# A nanobody against a universal stress protein

A glutamate on a β-strand offered a binding partner both its charged side chain and its backbone. Beside it lay an acidic stretch of helix and, on another helix, a tyrosine, a lysine and a histidine. This site belonged to the target, a universal stress protein from a Peptococcaceae bacterium, and the binder was a nanobody of 113 residues.

Target sequence: MFHKILVATDGSENALRAARFALELWRLQPEAKVALIHVYSVTPYTSVPPEAPFLPSLEKFIEEKSRQILDNTAKILQEAGVKVETITAEGEPGRVICDYAKKHGYDHIVIGARGSGLAELLFGSVAEKVVHLASCPVAVVK

Starting nanobody: DVQLVESGGGLVQPGGSLRLSCAASESSFPFQSMAWYRQGPGEQRELVAVIRTNGITNYADSVKGRFTISRDNAKNMVYLLMSNLRPEDTAVYYCNRGGRDPWGQGTQVTVSS

Co-folded model of the target and the binder:
Amino acid sequence: MFHKILVATDGSENALRAARFALELWRLQPEAKVALIHVYSVTPYTSVPPEAPFLPSLEKFIEEKSRQILDNTAKILQEAGVKVETITAEGEPGRVICDYAKKHGYDHIVIGARGSGLAELLFGSVAEKVVHLASCPVAVVK
Amino acid sequence: DVQLVESGGGLVQPGGSLRLSCAASESSFPFQSMAWYRQGPGEQRELVAVIRTNGITNYADSVKGRFTISRDNAKNMVYLLMSNLRPEDTAVYYCNRGGRDPWGQGTQVTVSS
């Protein structure tokens, strides 16, 4: 039984399909809590010498882009009446999704099989890592 | 609902110190970069300091070496230790994440002789 569902999104078509799958899960149990998470990374800047460059315009751009991704994905759930929580998080997506789910007691992760990458892979790198690291059931949606 | 409550501001003389605190109600706090912004009289709000989830910090040149940002993820708190304060540091100080609404009320810091 699923009571608390975490949906990962990068705004891709696969992520939108993952959100639609989560909507179907919610319809089976409308008391379930549904949240969307988008993970962004500034890792290239934080892995250089002791202090990364100070880039105020980058911070604003990342926040605006992340909000756009979350809003677009959330529409699918919100238009159907789901009260969805939206979360931005920083870091490596696969690790952060799993850590967030564990820390906040999510009992189901829903993620697209592939992201917005160019290759037609069986699994994207984020989905593969989530399946590997998760401490709860994962639905990978094609 | 996200609530951000800033405190610790006040009136100080040049060269003085203050420690600002920010209480965040959002459960995602440990997974987000946090920042301090400030808005001086008649100015736009500007980014002052950032602390990443991995503890790495960045500072505007105008405050580097004088301000220290820190966080306590267990308490959902962000701090700004301000030392060697100057009149140009006079502003309302806000904590936030990436410039995202909503903003708190801020805390006034006034540095004058």
């Amino acid at each position: 039984m699923f009571h608390k569902i975490l949906v990962a999104t990068d705004g891709s078509e696969n992520a939108l399909r993952a959100a639609r799958f989560a909507l179907e899960l919610w319809r089976l149990q409308p008391e379930a809590k549904v949240a969307l998470i988008h993970v962004y990374s500034v890792t290239p800047y934080t892995s250089v010498p002791p202090e990364a460059p100070f880039l105020p315009s980058l911070e604003k751009f990342i926040e605006e882009k992340s909000r756009q991704i979350l809003d677009n994905t959330a529409k699918i759930l919100q238009e159907a009446g789901v009260k969805v929580e939206t979360i931005t998080a920083e870091g490596e997506p696969g690790r952060v999704i799993c850590d967030y789910a564990k820390k906040h007691g999510y009992d189901h992760i829903v993620i697209g099989a592939r992201g917005s990458g160019l290759a037609e892979l069986l699994f994207g790198s984020v989905a593969e890592k989530v399946v590997h690291l998760a401490s709860c059931p994962v639905a990978v949606v094609k | 609902d996200v609530q951000l409550v800033e405190s610790g501001g006040g009136l100080v003389q040049p060269g003085g110190s203050l420690r600002l605190s920010c209480a965040a109600s959002e459960s995602s706090f440990p997974f987000q970069s946090m920042a301090w912004y400030r808005q001086g009289p008649g100015e736009q709000r500007e980014l002052v300091a950032v602390i990443r989830t991995n503890g790495i910090t960045n500072y505007a040149d105008s405050v580097k070496g004088r301000f220290t940002i820190s966080r306590d993820n267990a308490k959902n708190m962000v701090y700004l230790l301000m030392s060697n304060l100057r009149p140009e540091d006079t502003a309302v100080y806000y904590c936030n994440r990436g410039g995202r609404d909503p903003w708190g009320q801020g805390t006034q810091v006034t540095v004058s002789s």

Every structure here was modelled and every binding outcome predicted from it, with nothing measured. A script chose the changes and applied them to the best design so far, called the reference. Residues are numbered sequentially along each chain, without an antibody scheme.

## Round 1: F31Y

Binding computed for F31Y was essentially unaltered. In the binder's CDR1, Phe31 had rested against target Asp99, Tyr100, Lys103 and His104. Tyrosine kept Tyr100 but exchanged the others for Ala89 and Val96, while the main-chain hydrogen bond with target Glu90 survived. The site apparently accepted either ring, and the starting design remained the reference.

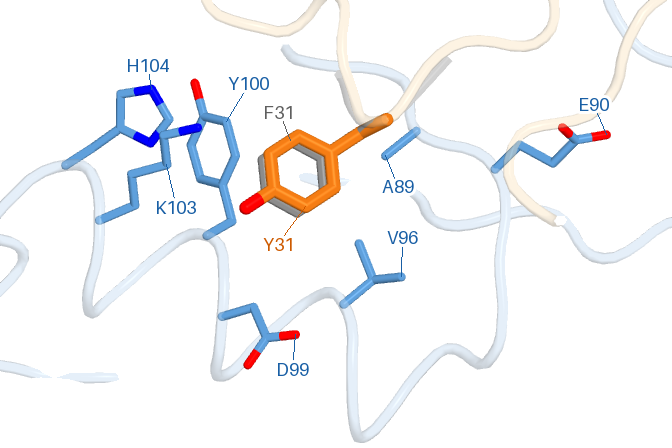
F31Y, with the old side chain gray, the new one orange and target residues, including Glu90, Val96 and Tyr100, blue. The close-ups each come from a single predicted structure, whose polar contacts are dashed; only those that persist from model to model count as bonds in the text.

## Round 2: N54S

Variant N54S was roughly at parity with the reference in predicted affinity. Neither asparagine nor serine at this CDR2 position made a lasting contact with the target, which probably explained the indifference. The change was not kept.

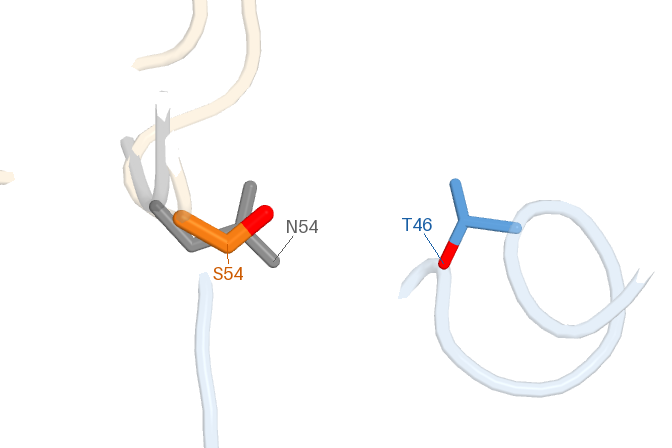
N54S, shown with target Thr46.

## Round 3: S27I and Y59W

With S27I and Y59W, predicted affinity was diminished. In CDR1, a backbone hydrogen bond from Ser27 to target His104 gave way to packing by isoleucine, and binder Phe31 left target Lys103 and His104 while gaining Val96. Position 59 in CDR2 only grazed target Phe54 with either ring. Neither change could be blamed separately, and both were dropped.

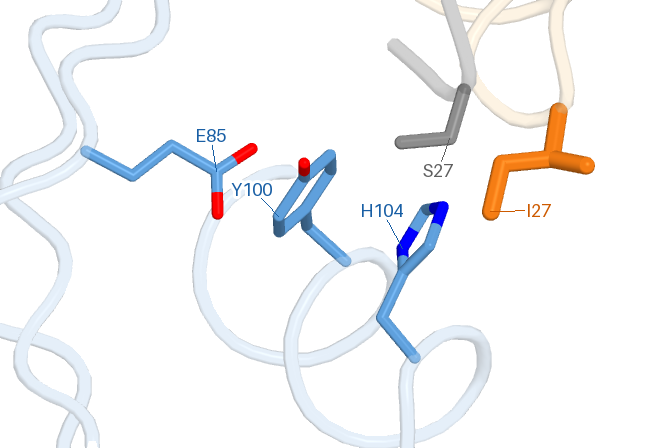
S27I, shown with target Glu85, Tyr100 and His104.

## Round 4: S33K and Y59M

The binder was changed by S33K and Y59M, and a predicted enhancement of binding followed. Ser33 in CDR1 had hydrogen-bonded to target Glu90, whereas the longer, positive lysine formed salt bridges with Glu59 and Glu63 on the target's acidic helix. Binder Met59, like the tyrosine before it, merely brushed target Phe54. Charge pairing was the likelier explanation, although this round did not isolate it. Both changes entered the reference.

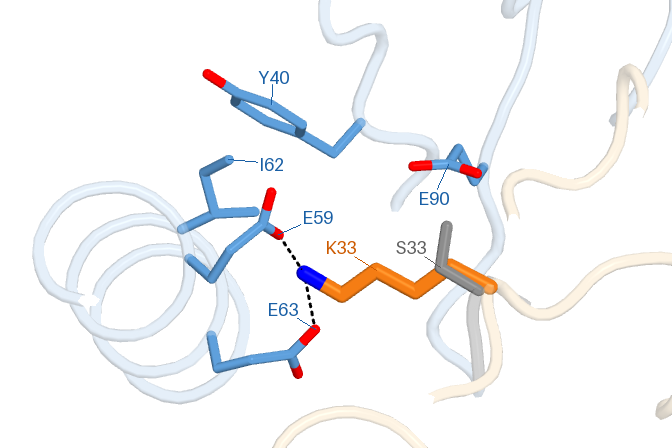
S33K, shown with target Glu59, Glu63 and Glu90.

## Round 5: N54Y

The modelled grip of the N54Y variant loosened. Where asparagine had found no stable partner, tyrosine reached from CDR2 to target Val42, Thr43 and Pro44. Binder Phe31 also gained target Val96, and binder Lys33 a backbone hydrogen bond to target Glu90. These added contacts did not explain the decline. Asn54 stayed.

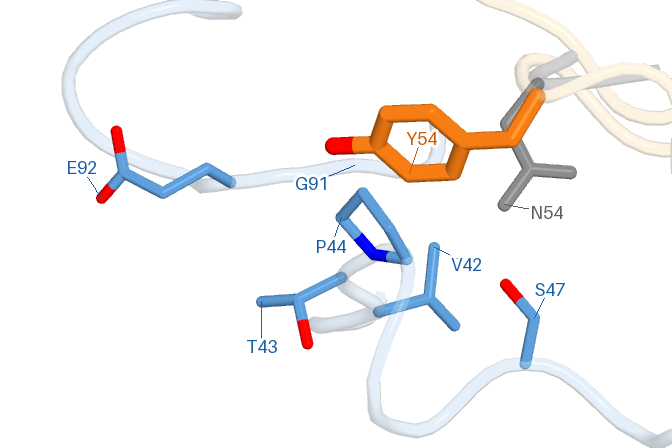
N54Y, shown with target Val42, Thr43 and Pro44.

## Round 6: S27A and V50A

As a result of S27A and V50A, predicted affinity decreased sharply. Binder Ser27 had hydrogen-bonded to target His104, and alanine still held that residue through packing and a backbone hydrogen bond. In CDR2, Ala50 settled against target Phe54, which valine had scarcely reached.

Elsewhere, binder Lys33 shifted its packing from target Glu63 to Glu59, framework Leu47 lost Glu59, and binder Phe31 gained target Ala89 and Val96. Such modest rearrangements did not account for so large a loss. The reference stood.

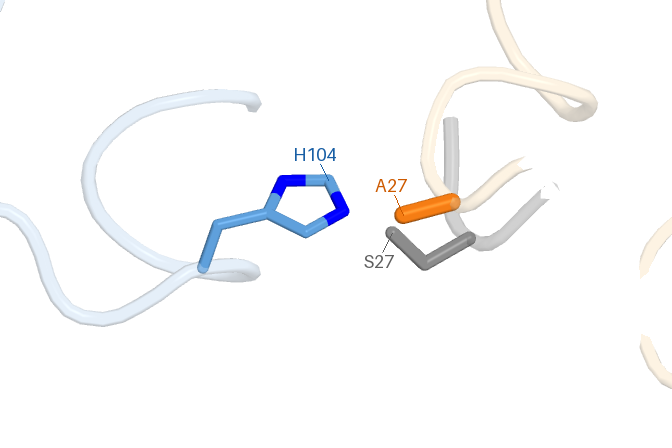
S27A, shown with target His104.

## Round 7: K33Y and R100Q

Weaker binding was computed for K33Y with R100Q. Binder Tyr33 lay against target Tyr40, Glu59, Glu63 and Glu90 and hydrogen-bonded to the acidic helix, but a neutral ring could not reproduce lysine's salt bridges. In CDR3, Gln100 bonded to target Arg67, where arginine had engaged target Thr88. Removing positive charge near an acidic surface plausibly cost more than the new contacts returned. Neither change was kept.

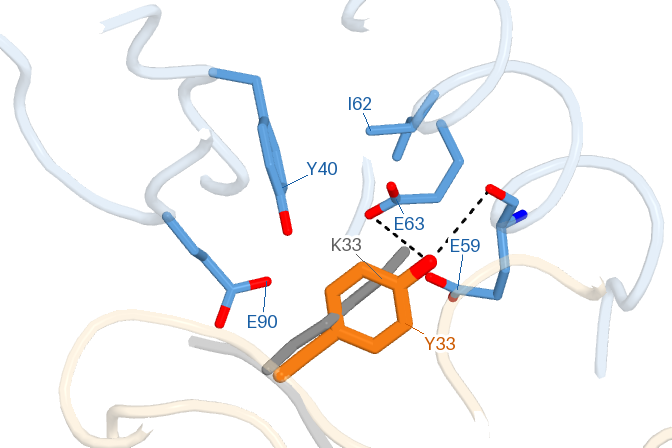
K33Y, shown with target Tyr40, Glu59, Glu63 and Glu90.

## Round 8: K33S and G98Y

The variant carrying K33S and G98Y showed a large loss of predicted affinity. Binder Ser33 returned to target Glu90, giving up the salt bridges to Glu59 and Glu63. In CDR3, Gly98 had hardly met target Glu63, and its replacement leaned on Glu59. Binder Leu47 lost that same glutamate, and binder Thr53 lost its backbone hydrogen bond to target Glu90. Aromatic packing again seemed a poor substitute for charge pairing, and the pair was discarded.

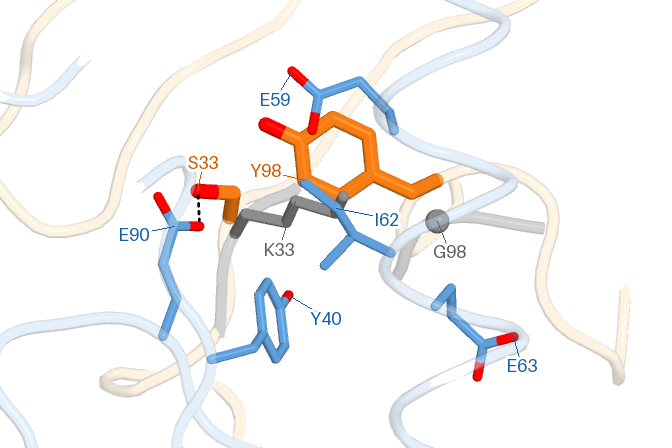
K33S and G98Y, shown with target Glu59, Glu63 and Glu90.

## Round 9: F31L and G98R

F31L with G98R left predicted affinity below that of the reference. Binder Leu31 kept the main-chain bond with target Glu90 and touched Ala89, Val96 and Tyr100, while binder Arg98 lay against target Glu63 without a salt bridge. Tyr31 had made the same contacts as leucine without penalty, so the cost may have come from losing the ring or from adding the arginine. The reference was unchanged.

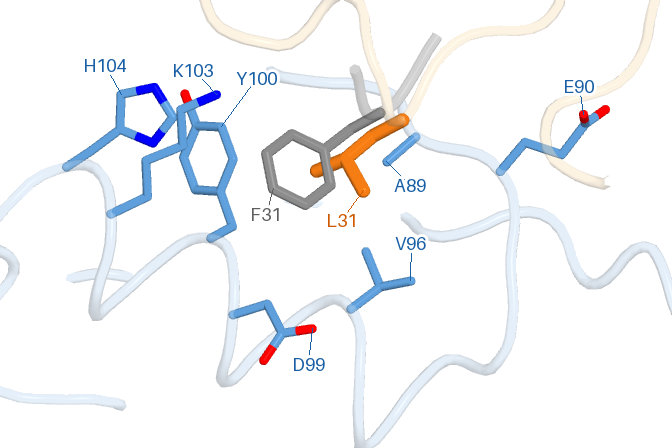
F31L, shown with target Ala89, Val96 and Tyr100.

## Round 10: G98R and R100V

CDR3 was changed by G98R and R100V, and the predicted consequence was impaired binding. This time Arg98 did form a salt bridge with target Glu63, but it sat near the like charge of target Arg67, and binder Lys33 lost its own hold on Glu63. Val100 offered nothing in place of arginine's contact with target Thr88. The new bridge thus appeared only to replace an existing one. Both changes were set aside.

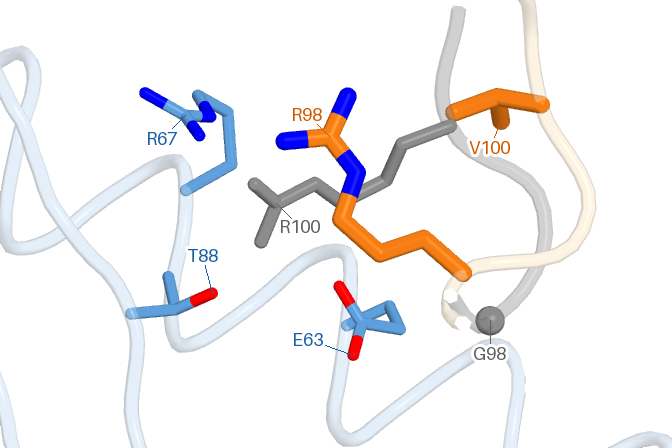
G98R and R100V, shown with target Glu63, Arg67 and Thr88.

## Round 11: F31D and R52N

With F31D and R52N, the predicted grip loosened greatly. In the reference, Arg52 in CDR2 bridged target Glu59 and Glu90, and binder Phe31 covered the patch around target Tyr100. The variant could not be placed reliably on the target, so its contacts were unknown. Losing a ring and a positive charge, while adding an acid near target Asp99, was presumably unfavorable. Neither change was retained.

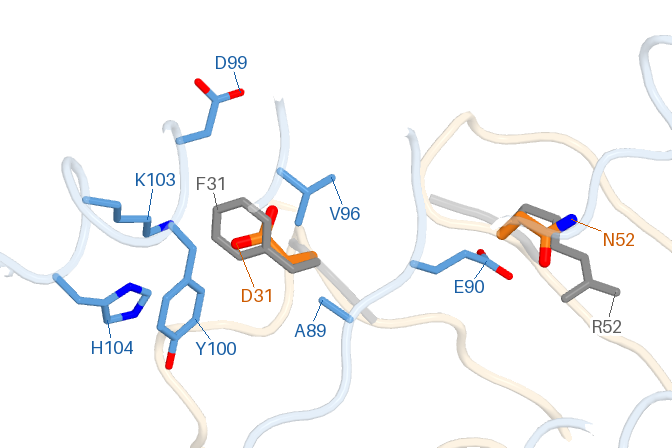
F31D and R52N, with the variant laid onto the earlier design's pose beside target Glu90, Asp99 and Tyr100.

## Round 12: S28G and R52I

As a result of S28G and R52I, expected affinity fell steeply. Again the model gave no trustworthy placement. Ser28 in CDR1 had only skimmed target Tyr100 and His104, so suspicion fell on the loss of the salt bridges from binder Arg52, although glycine might also have made CDR1 more flexible. The reference stood.

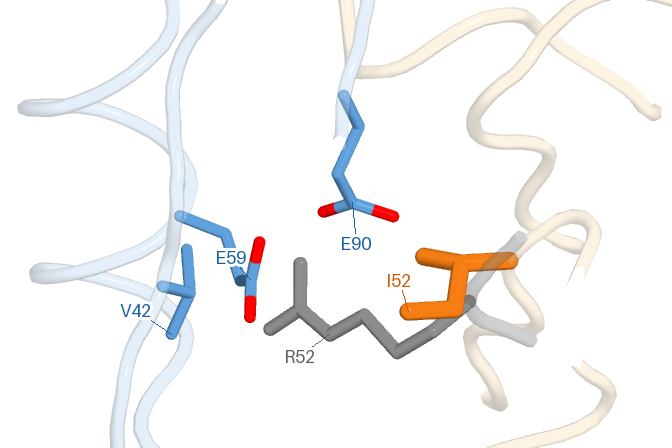
R52I, with the variant laid onto the earlier design's pose beside target Val42, Glu59 and Glu90.

## Round 13: G99F

Tighter binding was computed for G99F. Glycine at this CDR3 position had made no persistent contact, whereas phenylalanine nestled against target Tyr40, Glu63, Ser66 and Thr88. Binder Arg100 gained a salt bridge with target Asp71, and binder Lys33 lost its packing against target Glu63 but kept its bridges. The ring probably covered surface that had gone unused, since even polar residues present carbon atoms for packing. Phe99 joined the reference.

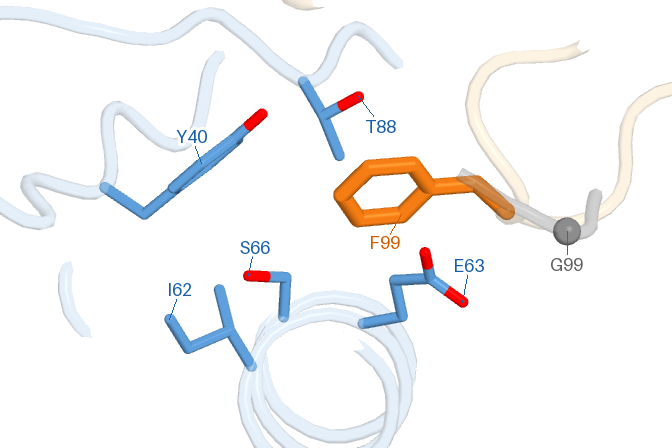
G99F, with the old binder laid onto the new pose beside target Tyr40, Glu63, Ser66 and Thr88.

## Round 14: P30E and Q32N

The variant with P30E and Q32N gained predicted affinity. In CDR1, Pro30 had barely reached target Lys103, but glutamate lay against it and formed a salt bridge. Binder Gln32 had made only glancing contact with target Thr88, while the shorter asparagine hydrogen-bonded to its side chain and backbone and to target Tyr40.

Binder Lys33 added a backbone hydrogen bond to target Tyr40 and regained its packing against Glu63. Binder Phe31 picked up target Ala89, though binder Ser27 lost its bond to target His104. Either change could have supplied the gain, and both were carried forward.

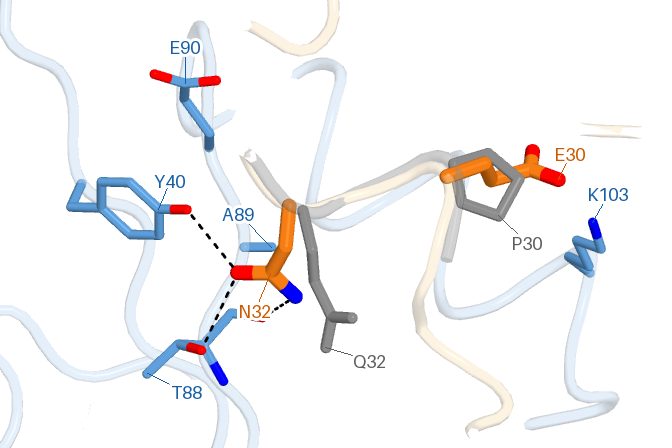
P30E and Q32N, shown with target Tyr40, Thr88 and Lys103.

## Round 15: R52L

With R52L, predicted affinity was greatly diminished relative to the reference. Leucine preserved arginine's packing against target Val42 and Glu90, and binder Phe31 even gained target His104, but the salt bridges to target Glu59 and Glu90 vanished. This lone change suggested that position 52 needed its charge, in keeping with the earlier asparagine and isoleucine variants. Arg52 stayed.

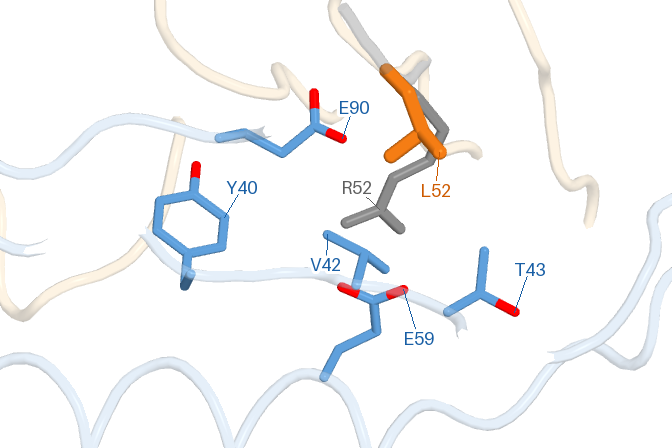
R52L, shown with target Val42, Glu59 and Glu90.

## Round 16: K33S and F99G

The binder was changed by K33S and F99G, and a severe impairment of predicted binding followed. Binder Ser33 left target Tyr40, Glu59 and Glu63 for Glu90, and Gly99 vacated the surface the ring had covered. Target Glu90 lost its salt bridge with binder Arg52 and its hydrogen bonds with binder Thr53. A new bridge from binder Arg100 to target Glu63 evidently did not compensate. Both reversions were rejected.

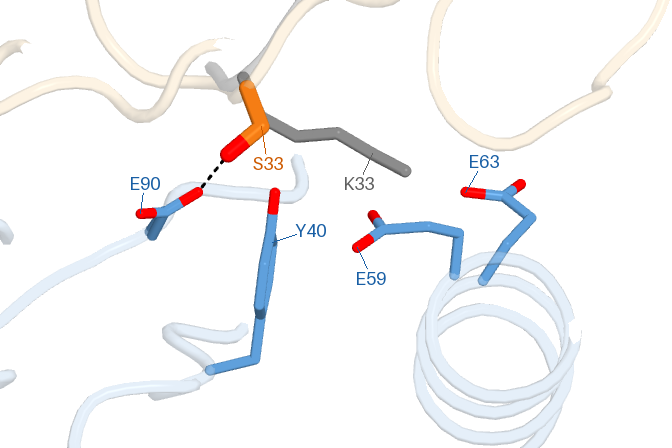
K33S, shown with target Tyr40, Glu59, Glu63 and Glu90.

## The final design and the target's preferences

The best design was the reference set in round 14, carrying P30E, Q32N, S33K, Y59M and G99F. It was predicted to bind far better than the starting nanobody, with a confidently modelled interface.

Final nanobody: DVQLVESGGGLVQPGGSLRLSCAASESSFEFNKMAWYRQGPGEQRELVAVIRTNGITNMADSVKGRFTISRDNAKNMVYLLMSNLRPEDTAVYYCNRGFRDPWGQGTQVTVSS

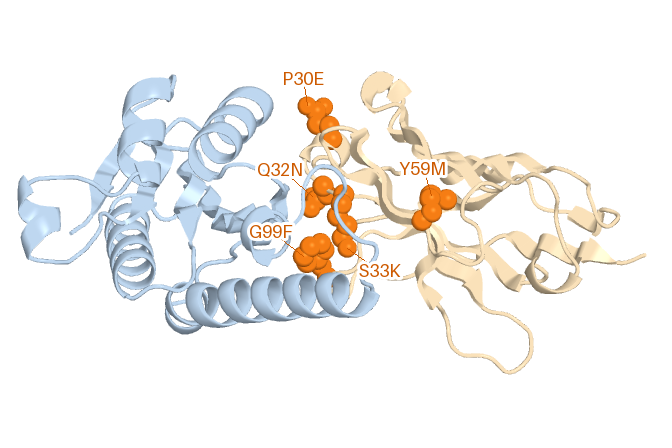
The whole final complex, with the target pale blue, the binder pale orange and side chains that differ from the start as orange spheres.

The predictions favored long, positive side chains facing the target's glutamates: binder Arg52 between Glu59 and Glu90, and binder Lys33 between Glu59 and Glu63. They also favored a ring at binder position 99, against target Tyr40 and its neighbors, and probably one at position 31, against target Tyr100. Binder Glu30 and Asn32 were favored as a pair, placing an acid opposite target Lys103 and a short amide beside target Tyr40 and Thr88. The evidence was cleanest for Arg52 and Phe99, each isolated by a single change. Binder Thr53 on target Glu90, and binder Leu47, Asn58 and Ala60 around target Phe54, also lined the interface but were never varied.

The predictions argued against neutral residues at binder positions 52 and 33. Variants with bulk at position 98, or without Ser27 or Arg100, also fared worse, though always alongside another change. Tyrosine at position 54 lowered predicted affinity despite touching more of the target, so added contact alone was no assurance of a better design.